# Refining a minibinder against FliJ

The target is FliJ from Hyphomonas, a flagellar export protein. The sequence used here may be only one domain of it.

Target sequence: MLKADQTLSRIVALKRQKAEQSLALMQASLRQSREKLVELETELARANDIGLDFEMLKLANQNGHIRRMLHDMERVRGEIAIIEGRLEDAREALKQILMSEDELSRINVARRSA

Starting minibinder: MSAAERQKVKDDIEFARDAIKDYKIIKKVTKREKAAAAKGDGKEVKRLERLIEFIDKVIEKLEEKEEELLEMLA

Computed backbone of the complex, before any changes:
Amino acid sequence: MLKADQTLSRIVALKRQKAEQSLALMQASLRQSREKLVELETELARANDIGLDFEMLKLANQNGHIRRMLHDMERVRGEIAIIEGRLEDAREALKQILMSEDELSRINVARRSA
Amino acid sequence: MSAAERQKVKDDIEFARDAIKDYKIIKKVTKREKAAAAKGDGKEVKRLERLIEFIDKVIEKLEEKEEELLEMLA
Repeated sequence: MLKADQTLSRIVALKRQKAEQSLALMQASLRQSREKLVELETELARANDIGLDFEMLKLANQNGHIRRMLHDMERVRGEIAIIEGRLEDAREALKQILMSEDELSRINVARRSA
Repeated sequence: MSAAERQKVKDDIEFARDAIKDYKIIKKVTKREKAAAAKGDGKEVKRLERLIEFIDKVIEKLEEKEEELLEMLA
């Protein structure tokens, strides 16, 4: 009985630790992808700072550069959406682990008091 | 005007139309990004507002040029 309780507590603690590490890695990945998107948007604005006259706009879009930037921005936005979904799932999973850990702690306190 | 000059005007009209289409797509996506950022990041909203304003200026310039070029063919 007591050994089974210690084993369960250790299993839940290990799950919590792993979930926290996974969450941190996803948060870092999300930050990196958001930074990449900002860089692309800044480059778009910079490409148009050459000038607003028609000939300079043609130069800025040489070889379909603006279309390629649009494609890259959409790709990065897709990556961000995927990571955000995984983060939401990971946050929910961690919440369930923390609730289980808290319940186990209450059971152990109640047993000591009996 | 020469046949070559007329063809160049037509090519420039096509470029303007394609560019306007591309910038309008970028604007639409940027507006969506701004709406999402409004939930928590005021600095990001301001950056995206300035980007949208800039895109609007580019579109306006391209539309003015397209109209000018179309008048040249009339």

The site is mostly helical. It offers hydrophobic side chains, including Leu44, Phe54, Leu57, Leu70 and the loop residue Leu52, among charged ones such as Glu41, Lys58, Arg67 and Arg77. The binder meets it with two helices.

All structures and binding effects described here are computed predictions, not laboratory measurements. Each trial mutates the best design so far, the incumbent, and is compared with it. Below, residues belong to the binder unless marked as the target's.

## Trial 1: Val29Ser and Phe54Trp

The Val29Ser/Phe54Trp variant shows essentially unchanged predicted binding. In helix 1, Ser29 replaces packing against target Glu74 and Arg77 with hydrogen bonds to both. In helix 2, Trp54 trades target Ala45 and Leu52 for Leu44 and Ala47, and adds a hydrogen bond to target Asn48. The exchanges may balance out, and the starting design stays.

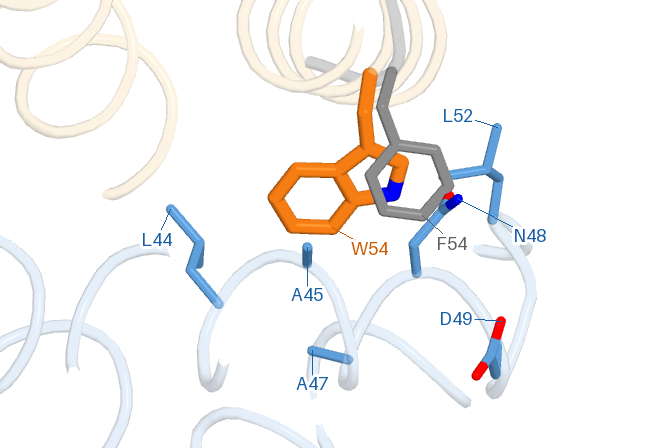
Phe54Trp near target Leu44, Ala47 and Asn48, with the old side chain gray, the new one orange and target residues blue. Only one of the repeated predictions is pictured each time, with dashes for its possible hydrogen bonds; the discussion ignores those that don't recur across predictions.

## Trial 2: Leu51Ala and Val58Ile

Carrying Leu51Ala and Val58Ile, the binder is expected to attach less firmly. Both lie in helix 2. Leu51 rests against target Glu41, whereas alanine makes no lasting contact. Ile58 keeps target Leu57 and also reaches target Leu52, but this apparently cannot make up for the shortened side chain.

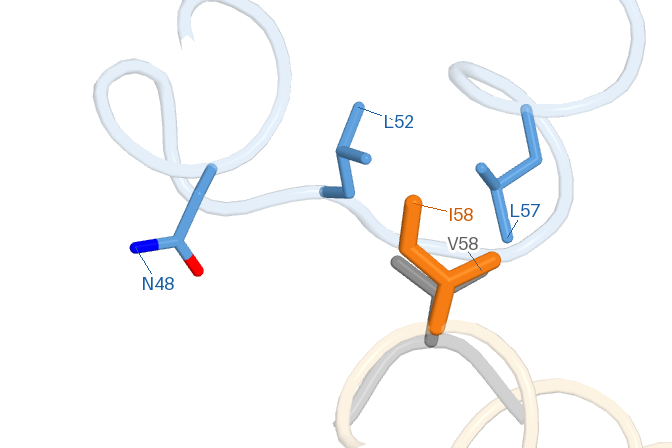
Val58Ile beside target Asn48, Leu52 and Leu57.

## Trial 3: Ala16Ile and Glu33Ala

Should Ala16Ile and Glu33Ala be made, recognition of the target is predicted to deteriorate. In helix 1, Ile16 settles against target Phe54, which alanine only grazes. However, Ala33 gives up a salt bridge to target Arg77, and Val29 loses that arginine too. These losses may outweigh any relief from removing an acid near target Glu41.

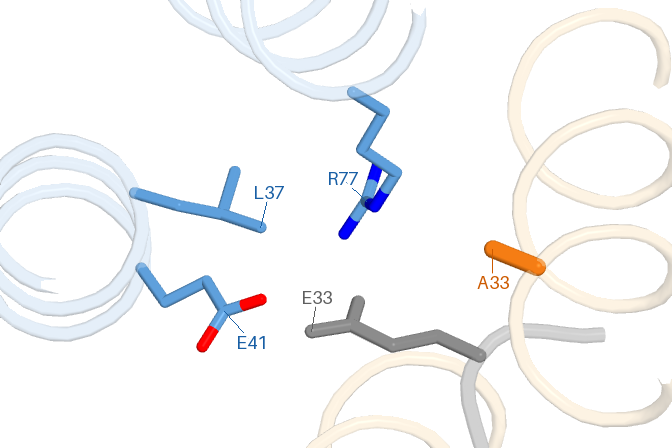
Glu33Ala with target Leu37, Glu41 and Arg77.

## Trial 4: Leu51Lys and Lys57Glu

Following Leu51Lys and Lys57Glu, predicted affinity decreases sharply. In the incumbent, Leu51 lies against target Glu41 and Lys57 merely brushes target Leu52. The variant cannot be placed reliably on FliJ, so there are no new contacts to interpret. A charge at a packing position is one plausible cause.

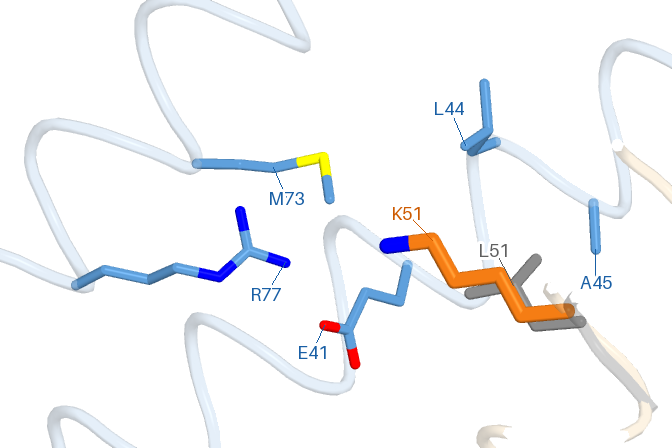
Leu51Lys, with the variant laid onto the earlier design's pose, near target Glu41, Leu44 and Ala45.

## Trial 5: Val29Ile and Glu33His

Val29Ile with Glu33His is favorable for modelled binding. The larger Ile29 keeps target Glu74 and Arg77 and adds target Met73. His33 forfeits the salt bridge to target Arg77, but touches target Leu37 and hydrogen-bonds to target Glu41, where previously two acids were close together. Leu51 also gains target Leu44.

Fuller packing and a better polar match probably both help, though their shares cannot be separated. Both mutations enter the incumbent.

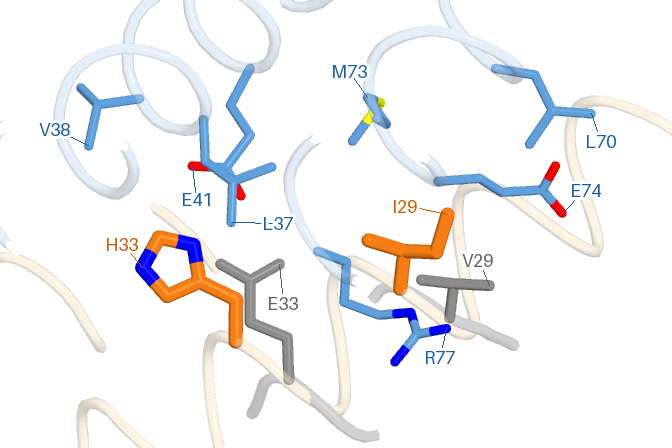
Val29Ile and Glu33His among target Leu37, Glu41, Met73, Glu74 and Arg77.

## Trial 6: Phe15Leu and Ile25Asn

The Phe15Leu/Ile25Asn variant shows about the same computed binding. In helix 1, Leu15 retains target Lys58 and Asn61 while exchanging target Phe54 for Gln62. Asn25 touches target Leu70 just as isoleucine does. Enough packing seems to survive, but neither mutation is kept.

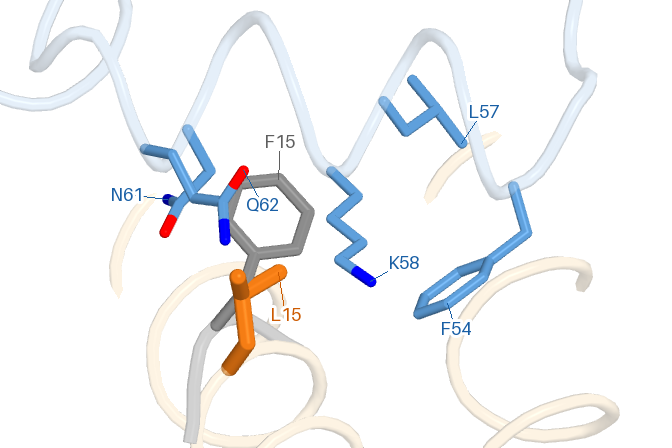
Phe15Leu near target Phe54, Lys58, Asn61 and Gln62.

## Trial 7: Phe15Glu and Leu51Phe

With Phe15Glu and Leu51Phe, the binder is predicted to attach far less firmly. Glu15 hydrogen-bonds to target Asn61 but leaves target Phe54. Phe51 swaps target Ala45 for Met73, while Ile29 loses target Met73 and Arg77. Placing a carboxylate where a ring packed may be costly, and the bulkier Phe51 may disturb its neighbors.

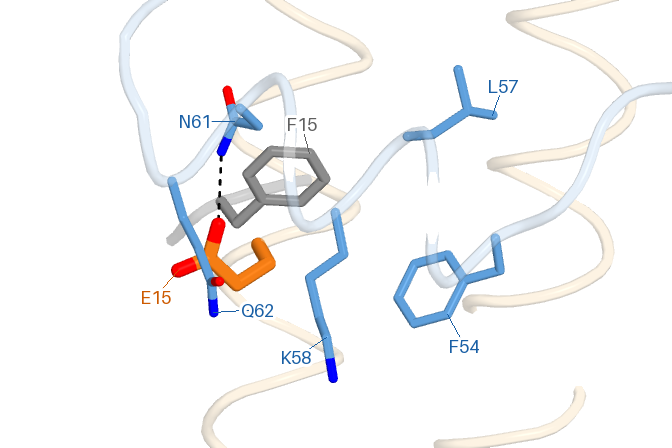
Phe15Glu with target Phe54, Lys58, Asn61 and Gln62.

## Trial 8: Arg47Lys and Phe54Tyr

If Arg47Lys and Phe54Tyr are made, recognition is expected to continue much as before. In helix 2, Lys47 replaces a salt bridge to target Glu41 with a hydrogen bond to target Thr42. Tyr54 keeps target Asn48 and Leu52 and hydrogen-bonds to the backbone of target Ala47. These conservative swaps look like an even trade, and the incumbent stands.

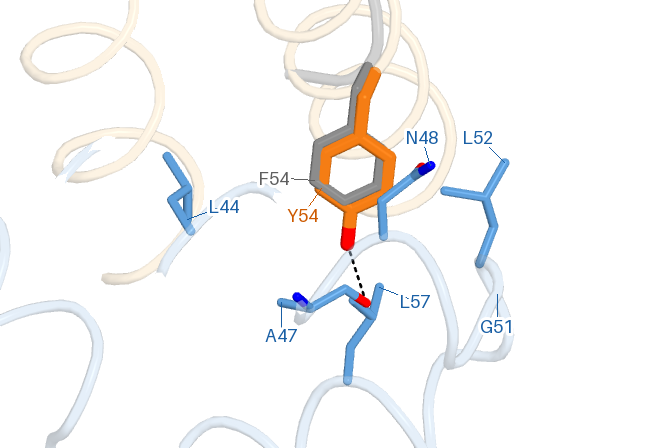
Phe54Tyr beside target Ala47, Asn48 and Leu52.

## Trial 9: Arg32Trp and Phe54Tyr

Predicted affinity following Arg32Trp and Phe54Tyr increases relative to the incumbent. Arg32, in helix 1, holds a positive charge beside target Arg77. Tryptophan removes that charge and offers a broad ring that contacts both target Arg77 and Ile80. Tyr54 retains target Asn48 and Leu52.

Since the tyrosine is part of a neutral pair in trial 8, Trp32 is the likelier contributor, although it is not tested alone. Both are carried forward.

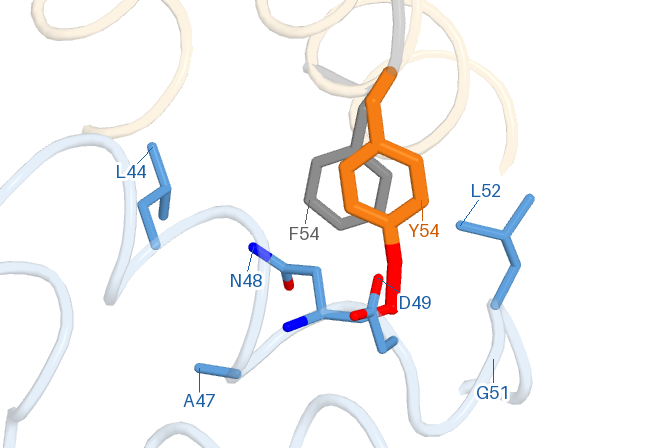
Phe54Tyr with target Leu44, Asn48 and Leu52.

## Trial 10: Tyr54Arg and Lys61Arg

Tyr54Arg with Lys61Arg is roughly neutral for predicted binding. Arg54 loses target Leu52 but hydrogen-bonds to the backbone of target Asn48. Further along helix 2, Arg61 keeps target Leu52, bonds to its backbone and reaches target Leu57. Available backbone groups may let this region accept long polar side chains. The incumbent is retained.

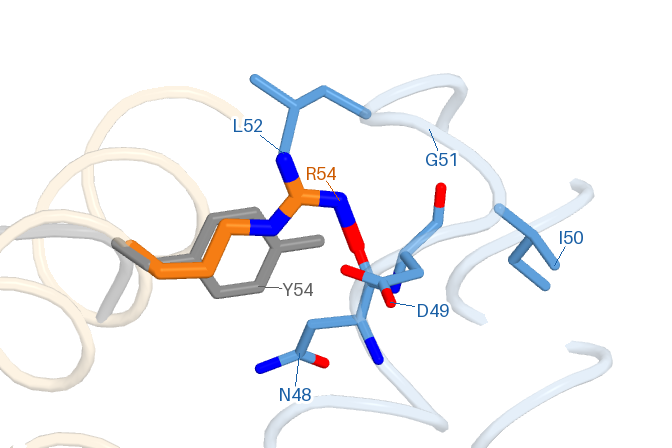
Tyr54Arg near target Asn48, Asp49 and Leu52.

## Trial 11: Thr30Ser and Leu51Ile

The Thr30Ser/Leu51Ile variant shows much poorer predicted binding. In helix 1, Ser30 loses threonine's marginal contact with target Met73, and Ile26 loses that methionine as well. Ile51 keeps target Glu41 and Leu44 but not Ala45. Isoleucine branches closer to the backbone and may fit less well, yet these modest changes do not fully explain so large a drop.

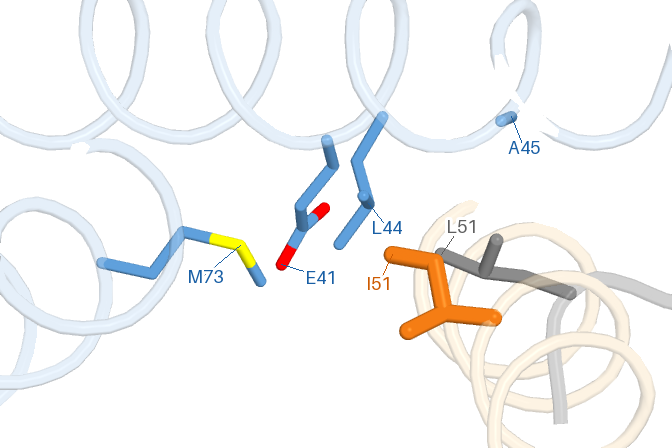
Leu51Ile beside target Glu41, Leu44, Ala45 and Met73.

## Trial 12: Ile29Val and Leu51Phe

Carrying Ile29Val and Leu51Phe, the binder is expected to hold FliJ less firmly. Val29 keeps target Met73 and trades target Glu74 for Arg77. Phe51 has the same partners as leucine, but Arg47 no longer packs against target Glu41, nor Ile55 against target Leu44. The ring may crowd them aside, and the smaller valine may also contribute.

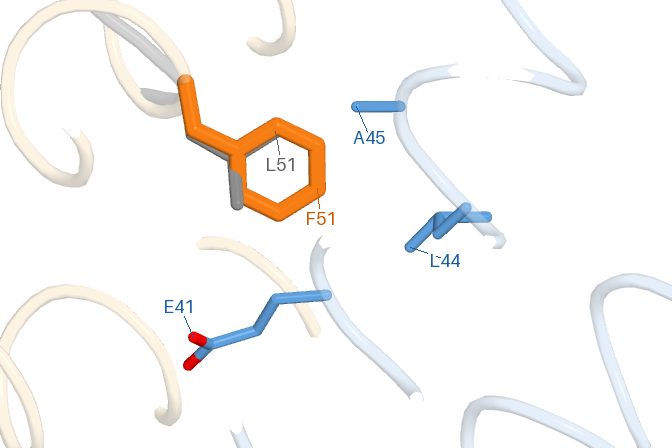
Leu51Phe with target Glu41, Leu44 and Ala45.

## Trial 13: Tyr23Arg and Lys57Ser

Should Tyr23Arg and Lys57Ser be made, modelled recognition deteriorates greatly. Tyr23, in helix 1, leans on target Ile66, whereas arginine finds no stable partner. Position 57 only skims target Leu52 either way. The binder shifts, and Ile26 comes away from target Leu70 and Met73, suggesting that Tyr23 helps seat the helix on this hydrophobic stretch.

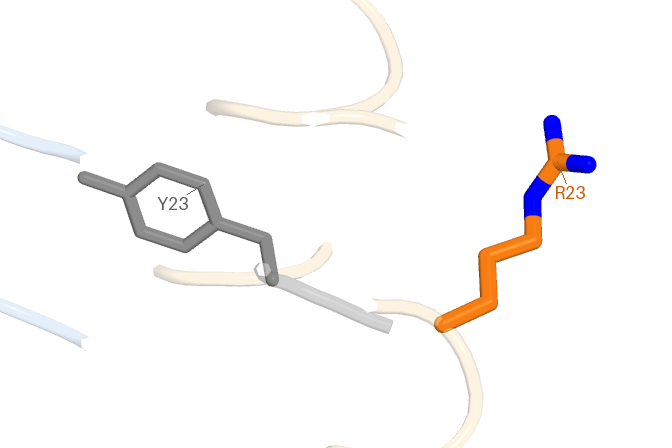
Tyr23Arg, with the old binder laid onto the new pose and no target residue close enough to draw.

## Trial 14: Asp22Pro and Tyr23Glu

After Asp22Pro and Tyr23Glu, computed affinity falls steeply. Asp22 forms a salt bridge with target Arg67 and touches target Leu70, while Tyr23 contacts target Ile66. Neither replacement keeps a steady contact, and the binder again changes position. Proline, which lacks a backbone amide hydrogen, may also distort helix 1.

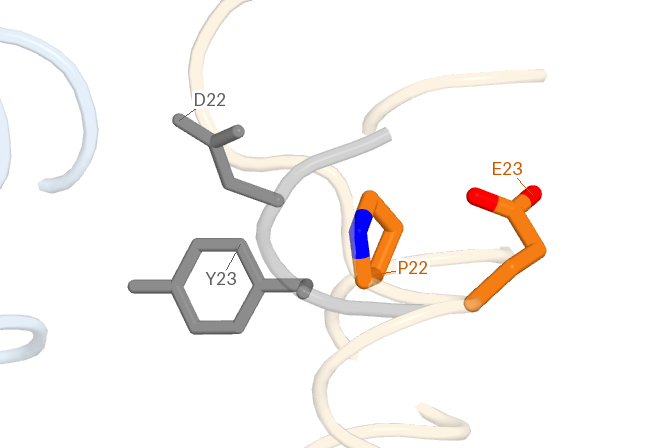
Asp22Pro and Tyr23Glu, with the old binder laid onto the new pose and no target residue within drawing range.

## Trial 15: Trp32Arg and His33Glu

Trp32Arg with His33Glu is strongly unfavorable for predicted binding. Both restore starting residues. Arg32 loses target Ile80 and returns a positive charge to the vicinity of target Arg77. Glu33 still touches target Leu37, but replaces the hydrogen bond to target Glu41 with a pairing of acids. Repulsion at both positions is a reasonable inference.

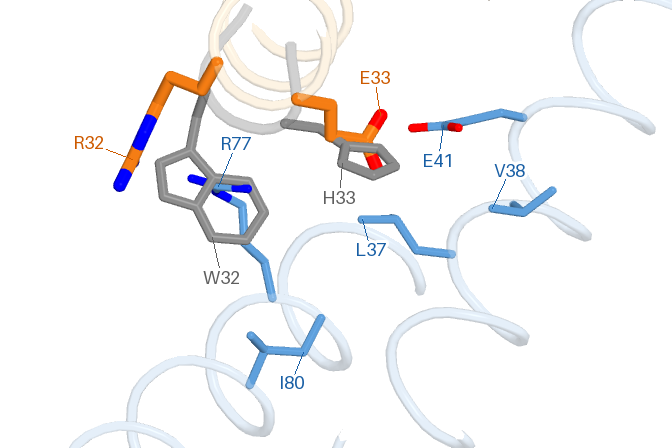
Trp32Arg and His33Glu near target Leu37, Glu41, Arg77 and Ile80.

## Trial 16: Phe15Tyr and Lys65Glu

The Phe15Tyr/Lys65Glu variant shows little change in modelled binding. Tyr15 preserves the ring's contacts and adds a hydrogen bond to the backbone of target Leu57. In helix 2, Glu65 lies against target Phe54 as lysine does, so charge may matter little there. Tyr54 and Val58 lose target Leu52, perhaps offsetting the gain. Neither mutation is adopted.

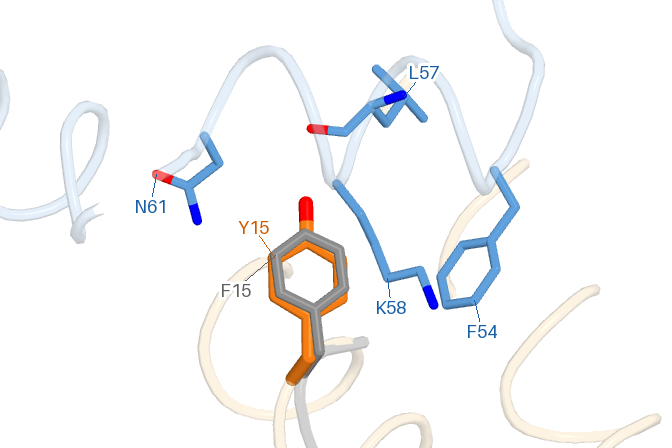
Phe15Tyr beside target Phe54, Leu57, Lys58 and Asn61.

## Trial 17: Phe15Val and Trp32Arg

Bearing Phe15Val and Trp32Arg, the binder is predicted to attach much less firmly. The short Val15 retains target Lys58 and Asn61 but misses target Phe54. Arg32 gives up target Ile80 and sits against the similarly charged target Arg77. Packing thus thins at two widely separated points on helix 1, and either could matter.

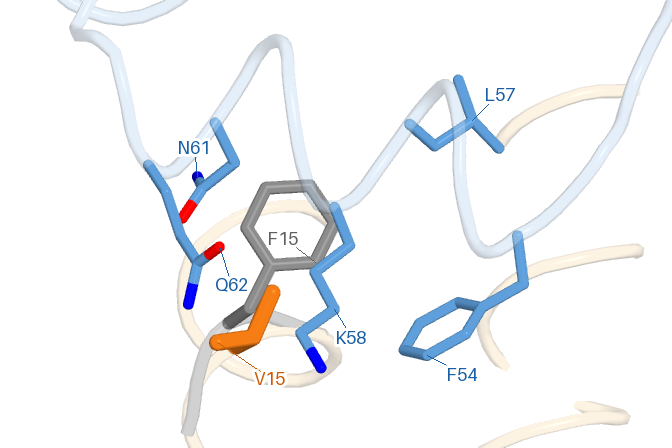
Phe15Val with target Phe54, Lys58 and Asn61.

## Trial 18: Asp22Leu and Trp32Arg

If Asp22Leu and Trp32Arg are made, recognition is expected to deteriorate severely. Leu22 adds contact with target Ile66 but cannot form the salt bridge to target Arg67, which Asp18 takes over. Arg32 loses target Ile80 and scarcely reaches target Arg77. Every pair that removes Trp32 fares far worse, which points to the tryptophan without isolating it.

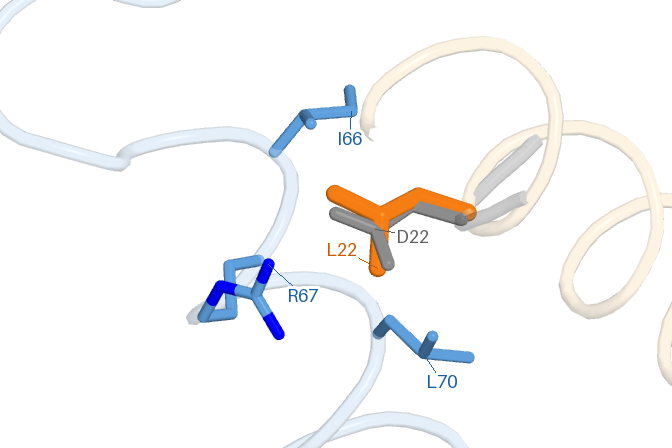
Asp22Leu near target Ile66, Arg67 and Leu70.

## What FliJ wants from a binder

The best design is the incumbent from trial 9, carrying Val29Ile, Arg32Trp, Glu33His and Phe54Tyr. Its predicted binding is far better than the starting design's, and its interface is modelled with confidence.

Final sequence: MSAAERQKVKDDIEFARDAIKDYKIIKKITKWHKAAAAKGDGKEVKRLERLIEYIDKVIEKLEEKEEELLEMLA

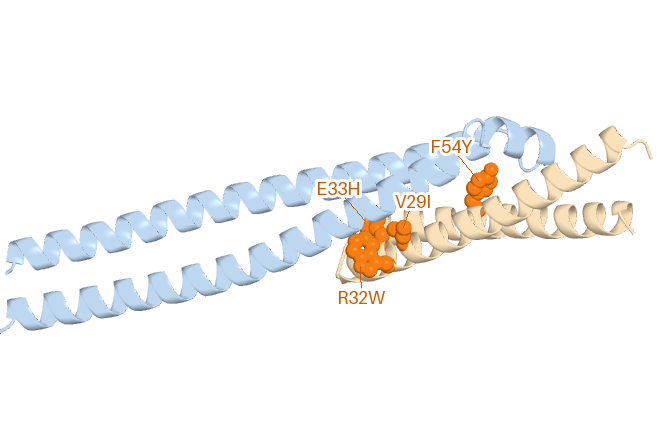
The final complex, with the target pale blue, the binder pale orange and side chains that differ from the start as orange spheres.

On helix 1, the predictions favor tryptophan at 32 against target Arg77 and Ile80, histidine at 33 as a hydrogen-bond partner for target Glu41, and isoleucine at 29 against target Met73. They also favor keeping Asp22 paired with target Arg67, Tyr23 on target Ile66, and a sizable uncharged residue at 15, where phenylalanine, tyrosine and leucine all appear acceptable.

On helix 2, they favor leucine at 51 against target Glu41, Leu44 and Ala45, since every pair that replaces it loses ground. Position 54 appears tolerant, as do 47, 61 and 65 for the substitutions tried.

Because all mutations come in pairs, these preferences are inferences. The predictions argue against arginine at 32 and glutamate at 33, which face like charges, against charged residues at 15, 23 and 51, and against proline within helix 1.